Side-chain changes in a minibinder against a PPM-type phosphatase domain

A tryptophan on an exposed β-strand marks the site examined here, offering a partner both its indole ring and its backbone. The target is a PPM-type phosphatase domain-containing protein from Alphaproteobacteria, and the binder is an 85-residue miniprotein. All structures and binding outcomes below are computational predictions, and none has been measured.

Target sequence: MIVGGARRALGGETWCGDAWGWRRVGAVDRIALVDGLGHGREAAAAADAALAAFATVDDGDPEQILRRMDEAARTTRGAAVVVACIEPAMRRLVVAGVGNVRAVLFGRRRVHIESVPGIVGTGIRAPRPLVLDWSDRDLLVMWTDGVATGLDIDRSLLRLKHEPDAVARQLLADYATGTDDAAVVCALLTGASP

Starting binder sequence: SIEENIKKQLESFKKYFDIKLKVEEKDDKIIVKLKLKVKDSDDEKKIYKLPSIINKEDLKHKVEQSFNLKNEGGIDEFGFEINII

In the starting model, binder strand 5 pairs with the target strand bearing that tryptophan, Trp22. Binder helix 1 lies against target Trp15 and an alanine-rich target helix. Each variant is made from, and compared with, the best design so far, called the incumbent.

Variant 1. Against the starting design, valine in place of Tyr16 likely loses on binding by a wide margin. The tyrosine, on binder helix 1, rests against target Ala49 and Ala52, whereas the variant cannot be placed reliably on the target. Valine is probably too short to cover these small residues, and its β-branching suits a helix poorly. The change is dropped.

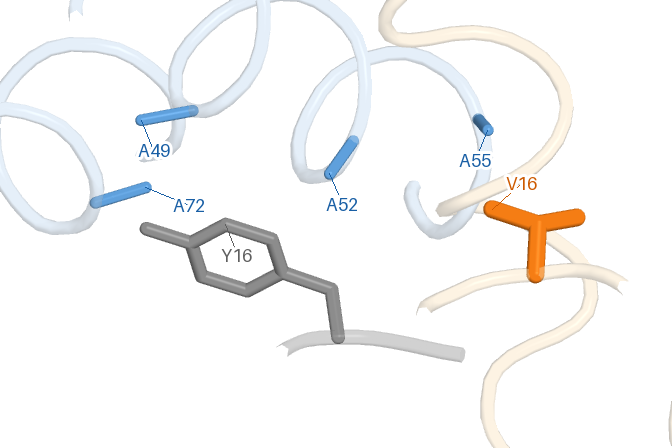
Valine in place of binder Tyr16, overlaid on the earlier pose near target Ala49 and Ala52, with the old side chain gray, the new one orange and target residues blue. These views use one predicted model apiece and draw its polar contacts as dashes; the discussion ignores those that don't recur across predictions.

Variant 2. With phenylalanine in place of Tyr16, alanine in place of Phe17 and valine in place of Ile82, the complex is predicted to be much less stable. Both original rings lie against target Ala52, while Ile82, on binder strand 5, only grazes target Arg7. No dependable binding mode emerges. Reduced aromatic cover of the target helix is a plausible cause, but the changes cannot be separated, and none is kept.

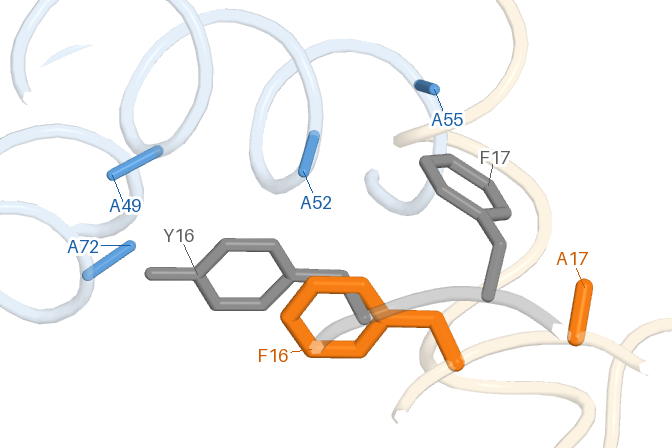
Phenylalanine and alanine in place of binder Tyr16 and Phe17, overlaid on the earlier pose near target Ala49, Ala52 and Ala55.

Variant 3. With isoleucine in place of Lys8, predicted binding suffers greatly. The lysine, on binder helix 1, leans on target Trp15, and the variant's position on the target is uncertain. A flexible chain with a charged tip may fit beside this indole better than a branched hydrocarbon does. The starting design remains the incumbent.

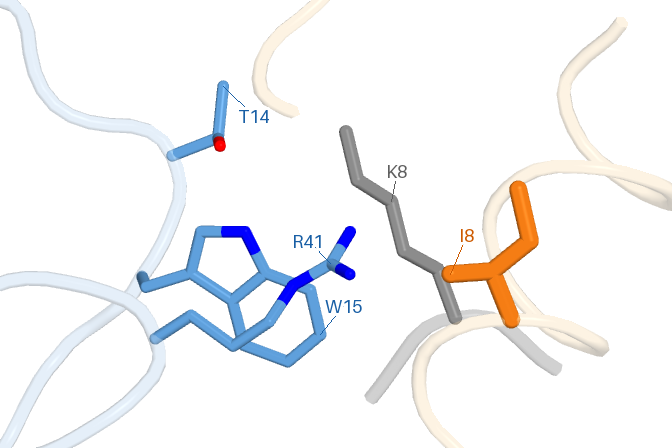
Isoleucine in place of binder Lys8, overlaid on the earlier pose near target Thr14, Trp15 and Arg41.

Variant 4. Alanine in place of both Asp43 and Glu77, with tyrosine in place of Glu81, is expected to weaken binding severely. Binder Asp43, in a loop, sits near the like charge of target Asp58. On binder strand 5, Glu77 forms a salt bridge with target Arg24, and Glu81 hydrogen-bonds to target Arg7 and Trp20. The variant has no trustworthy pose. Losing the glutamates may outweigh any relief of repulsion, and the set is discarded.

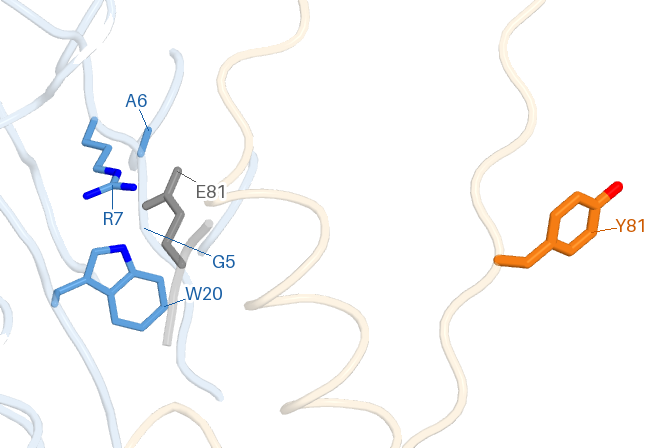
Tyrosine in place of binder Glu81, overlaid on the earlier pose near target Arg7 and Trp20.

Variant 5. Against the incumbent, the combination of glutamate in place of Lys8, leucine in place of Ser52 and lysine in place of Asn68 likely wins on binding. Binder Glu8 still rests on target Trp15 and adds a salt bridge to target Arg41, which binder Glu11 gives up. Lys68, on binder strand 4, lies against target Trp22, which the asparagine hardly reaches. Position 52, on binder strand 3, has no lasting target contact in either form. The new charge pairing and indole packing may offset a lost salt bridge between binder Glu77 and target Arg24, though no single change can be credited. All three are carried forward.

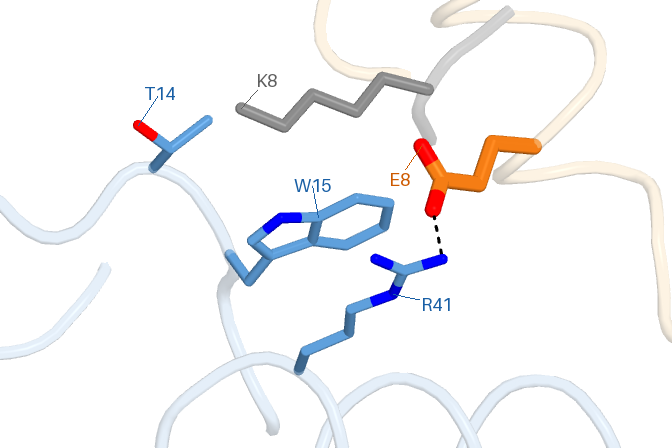
Glutamate in place of binder Lys8, with target Thr14, Trp15 and Arg41.

Variant 6. With isoleucine in place of Glu77, the modelled complex is far less stable. Both residues touch target Trp22 and pair with the backbone of target Arg24, so the local contacts do not explain the result. The binder shifts, however, and among other rearrangements its Glu64 loses a salt bridge to target Arg7 and its Asn83 loses a hydrogen bond to target Thr14. The glutamate stays.

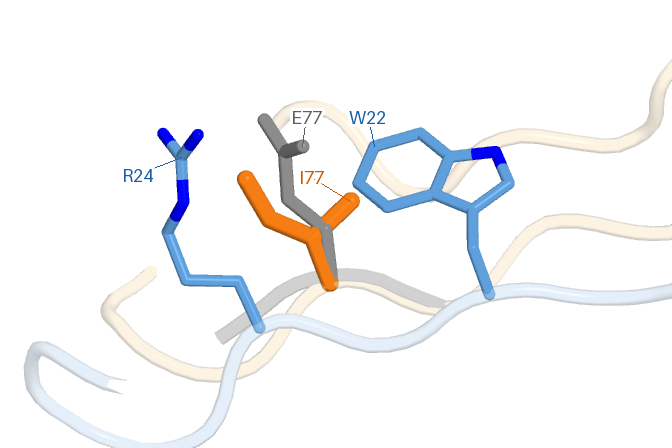
Isoleucine in place of binder Glu77, with target Trp22 and Arg24.

Variant 7. With aspartate in place of Val63, computed binding improves. Neither residue at this binder loop position contacts the target steadily, so the effect is presumably indirect. Binder Lys68 gains a hydrogen bond to the backbone of target Val3 and packing against target Trp20, while binder Glu64, Asp76 and Asn83 lose polar contacts. Better seating of the lysine may contribute. This variant becomes the incumbent.

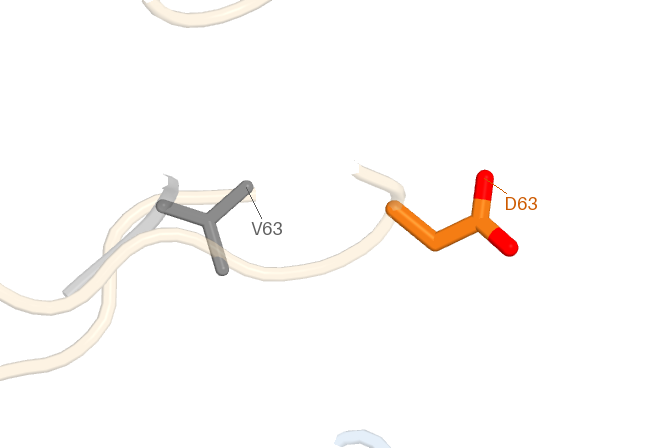
Aspartate in place of binder Val63, with the earlier binder overlaid on the new pose.

Variant 8. Aspartate in place of Tyr48 is predicted to weaken binding sharply. The tyrosine reaches from binder strand 3 to hydrogen-bond with target Arg23. The aspartate makes no persistent contact, and the salt bridge from binder Lys46 to target Asp58 also disappears. Although its charge complements arginine, aspartate appears too short to span the gap. The tyrosine is retained.

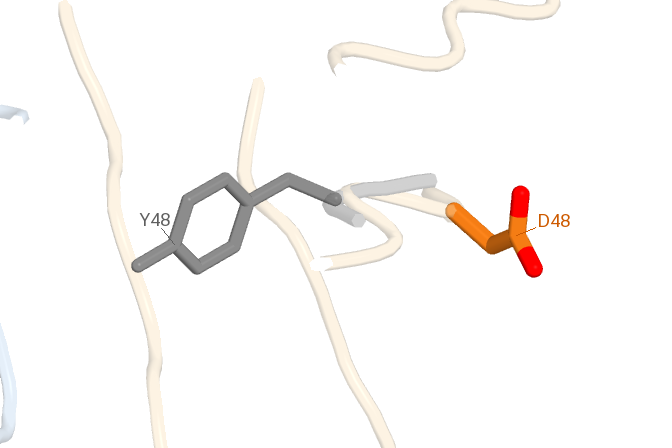
Aspartate in place of binder Tyr48, with the earlier binder overlaid on the new pose.

Variant 9. Against the incumbent, which now carries Asp63, isoleucine in place of Glu77 likely loses heavily on binding. In this background the glutamate hydrogen-bonds to target Trp22 and pairs with the backbone of target Arg24. Isoleucine instead sits against target Trp20 and Trp22, and its backbone partner becomes Trp22. This suggests that the strand slips out of register, which could also explain why binder Lys68 loses hold of target Val3 and Trp22. The change is not kept.

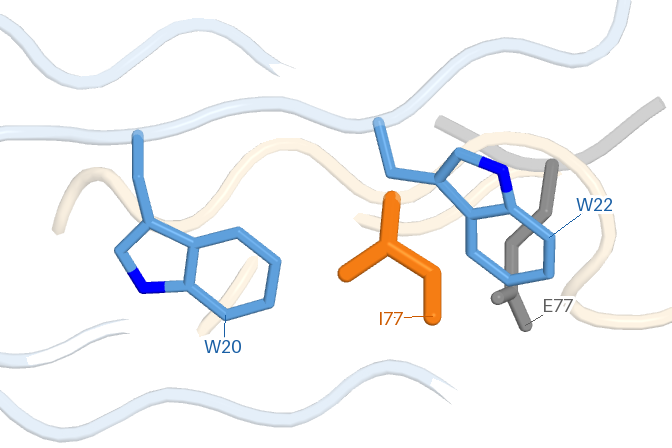
Isoleucine in place of binder Glu77 near target Trp20 and Trp22, with the earlier binder overlaid on the new pose.

Variant 10. With threonine in place of Glu44, leucine in place of Ile54 and glutamate in place of Gly73, the complex is predicted to be more stable. Binder positions 44 and 73 lie in loops and position 54 on strand 3, and none engages the target consistently before or after. Elsewhere, binder Asp63 settles against target Arg8, and binder Ser66 touches and hydrogen-bonds to target Arg7. The changes may adjust how the binder meets these arginines, but their separate roles are unknown. All three pass into the incumbent.

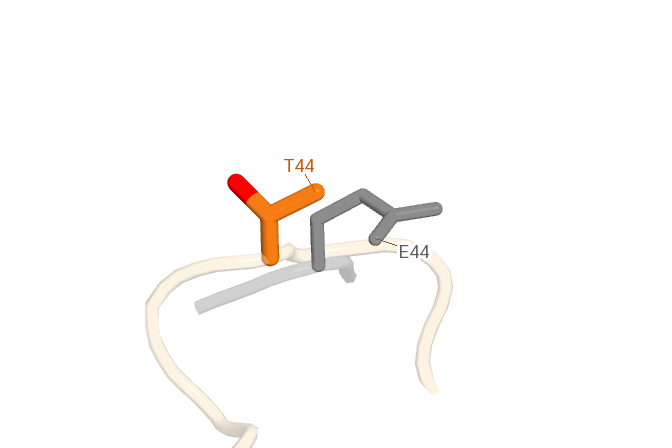
Threonine in place of binder Glu44, with no target residue near enough to be drawn.

Variant 11. With proline in place of Ile82, modelled binding suffers badly. Either residue only brushes target Arg7. Some contacts form elsewhere, but binder Ser66 leaves target Arg7 and binder Glu77 loses its hydrogen bond to target Trp22. Proline lacks an amide hydrogen and restricts the backbone, so it probably distorts the pairing strand. The incumbent stands.

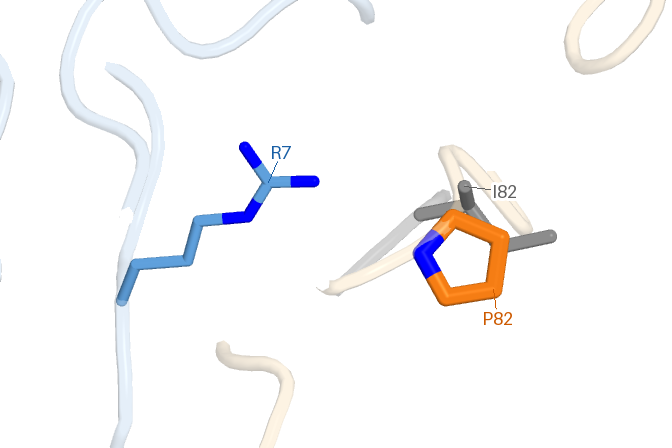
Proline in place of binder Ile82, with target Arg7.

Variant 12. Histidine in place of Lys46, isoleucine in place of Lys68 and aspartate in place of Glu81 together weaken predicted binding greatly. At binder loop position 46, a hydrogen bond replaces the salt bridge to target Asp58. Binder Ile68 still covers target Trp20 and Trp22, but lacks the lysine's hydrogen bond to target Val3 and its salt bridge to target Asp165. Binder Asp81 trades a hydrogen bond with target Trp20 for a salt bridge with target Arg7. The loss of the lysines' charged tips may be responsible, although no change is isolated. None is adopted.

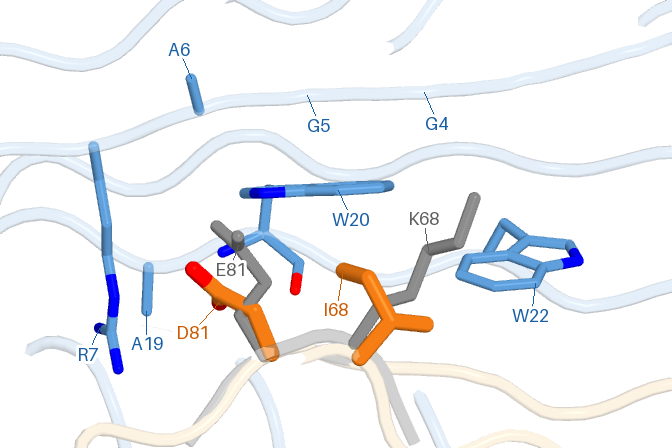
Aspartate and isoleucine in place of binder Glu81 and Lys68, with target Arg7, Trp20 and Trp22.

Variant 13. Against the incumbent, the combination of tyrosine in place of Leu69 and arginine in place of both Glu77 and Ile85 likely loses on binding by a large margin. Binder Arg77 keeps the backbone pairing with target Arg24, but brings a like charge beside it and makes no hydrogen bond to target Trp22. At the binder's C-terminus, Arg85 only skims target Thr14, where the isoleucine packs. Binder position 69, on strand 4, loses a marginal contact with target Trp22. Charge repulsion is a plausible contributor, and the set is dropped.

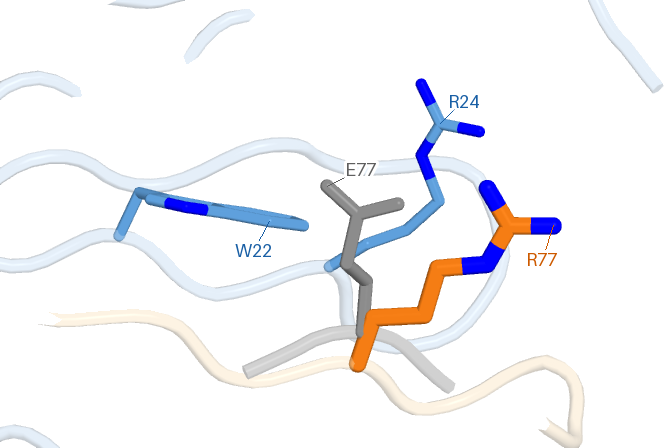
Arginine in place of binder Glu77, with target Trp22 and Arg24.

Variant 14. With threonine in place of Val38, the computed complex is less stable. This valine, on binder strand 2, touches target Thr56 in the starting design, but it has no steady contact in the incumbent, and threonine makes none either. Binder Asp63 loses contact with target Arg8, and binder Ser66 loses its hydrogen bond to target Arg7. Exchanging a methyl for a hydroxyl may disturb the binder's own packing. The valine stays.

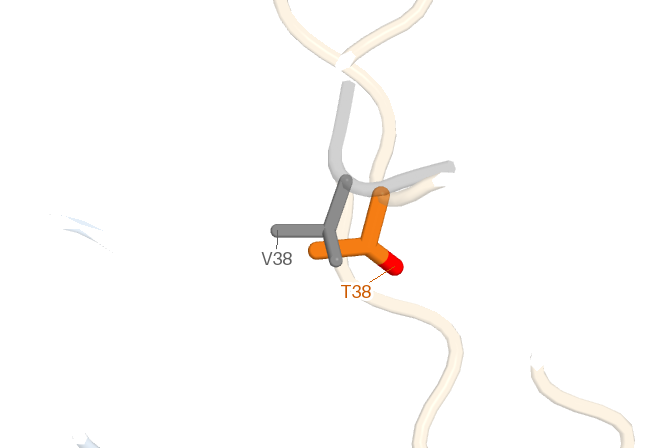
Threonine in place of binder Val38, with no target residue near enough to be drawn.

Variant 15. With leucine in place of Lys46, glycine in place of Lys68 and phenylalanine in place of Leu69, binding is expected to suffer severely. Binder Leu46 cannot form the salt bridge to target Asp58. Binder Gly68 gives up target Val3, Trp20 and Asp165 and scarcely reaches target Trp22, while binder position 69 remains peripheral. The pose shifts, and helix 1 rearranges its contacts. Removing both lysines may again be the cause, and glycine could also loosen strand 4. The incumbent is unchanged.

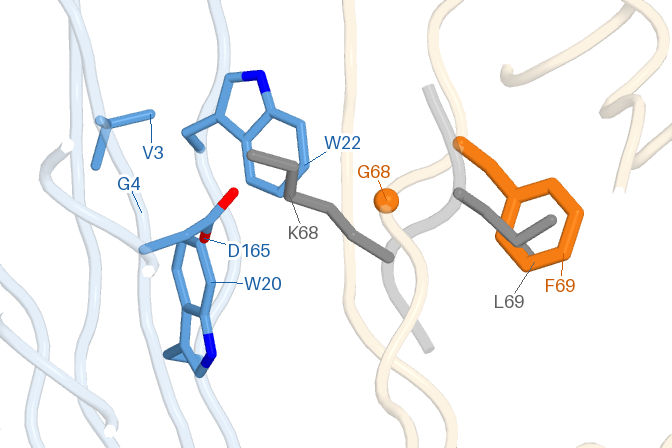
Glycine and phenylalanine in place of binder Lys68 and Leu69, with target Val3, Trp20, Trp22 and Asp165.

Variant 16. Valine in place of Phe13, phenylalanine in place of Tyr16 and isoleucine in place of Tyr48 are together predicted to weaken binding drastically. In the incumbent, binder Phe13 rests on target Ala52, binder Tyr16 spans target Ala52, Ala53 and Thr56, and binder Tyr48 hydrogen-bonds to target Arg23. No reliable pose is found for the variant. Lost ring surface and lost hydrogen bonding may both matter, and the changes are discarded.

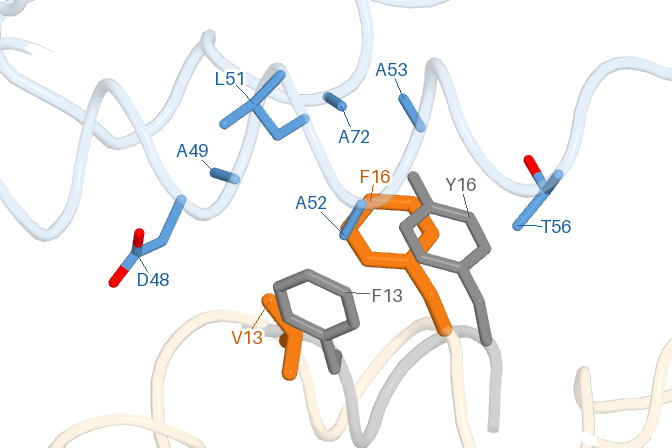
Phenylalanine and valine in place of binder Tyr16 and Phe13, with target Ala52, Ala53 and Thr56.

The best design overall is variant 10, which has a confidently modelled interface and is predicted to bind far better than the starting design. Its new residues are Glu8, Thr44, Leu52, Leu54, Asp63, Lys68 and Glu73.

Final binder sequence: SIEENIKEQLESFKKYFDIKLKVEEKDDKIIVKLKLKVKDSDDTKKIYKLPLILNKEDLKHKDEQSFKLKNEEGIDEFGFEINII

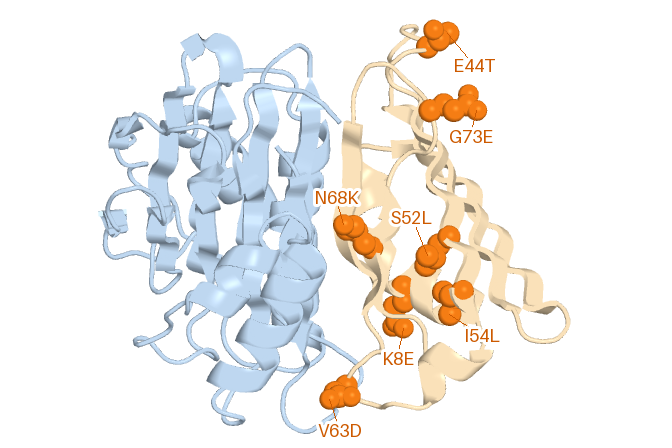
The final complex, with the target pale blue, the binder pale orange and side chains that differ from the start shown as orange spheres.

For this target, the predictions favor a binder strand that pairs with target Trp22 and Arg24 through the backbones of Gly79 and Glu77. Glutamate is preferred at binder position 77, and Glu81 adds a hydrogen bond to target Trp20. Alongside, binder Lys68 appears well suited to cross target Trp20 and Trp22 and reach target Asp165, while binder Lys46 pairs with target Asp58. The evidence for Glu81 and both lysines comes only from combined changes.

Over the alanine-rich target helix, the models favor aromatic rings at binder positions 13, 16 and 17, with the clearest support for Tyr16. Whether its hydroxyl matters is unresolved. They also favor a flexible, charged residue at binder position 8, where glutamate meets both target Trp15 and Arg41, and the reach of binder Tyr48 toward target Arg23.

The predictions argue against shortening these aromatic side chains, putting isoleucine at binder position 8 or 77, or introducing proline into the pairing strand. More tentatively, they disfavor a positive charge beside target Arg24. Positions without steady target contacts also affect predicted binding, which favors aspartate over valine at binder position 63 and valine over threonine at 38.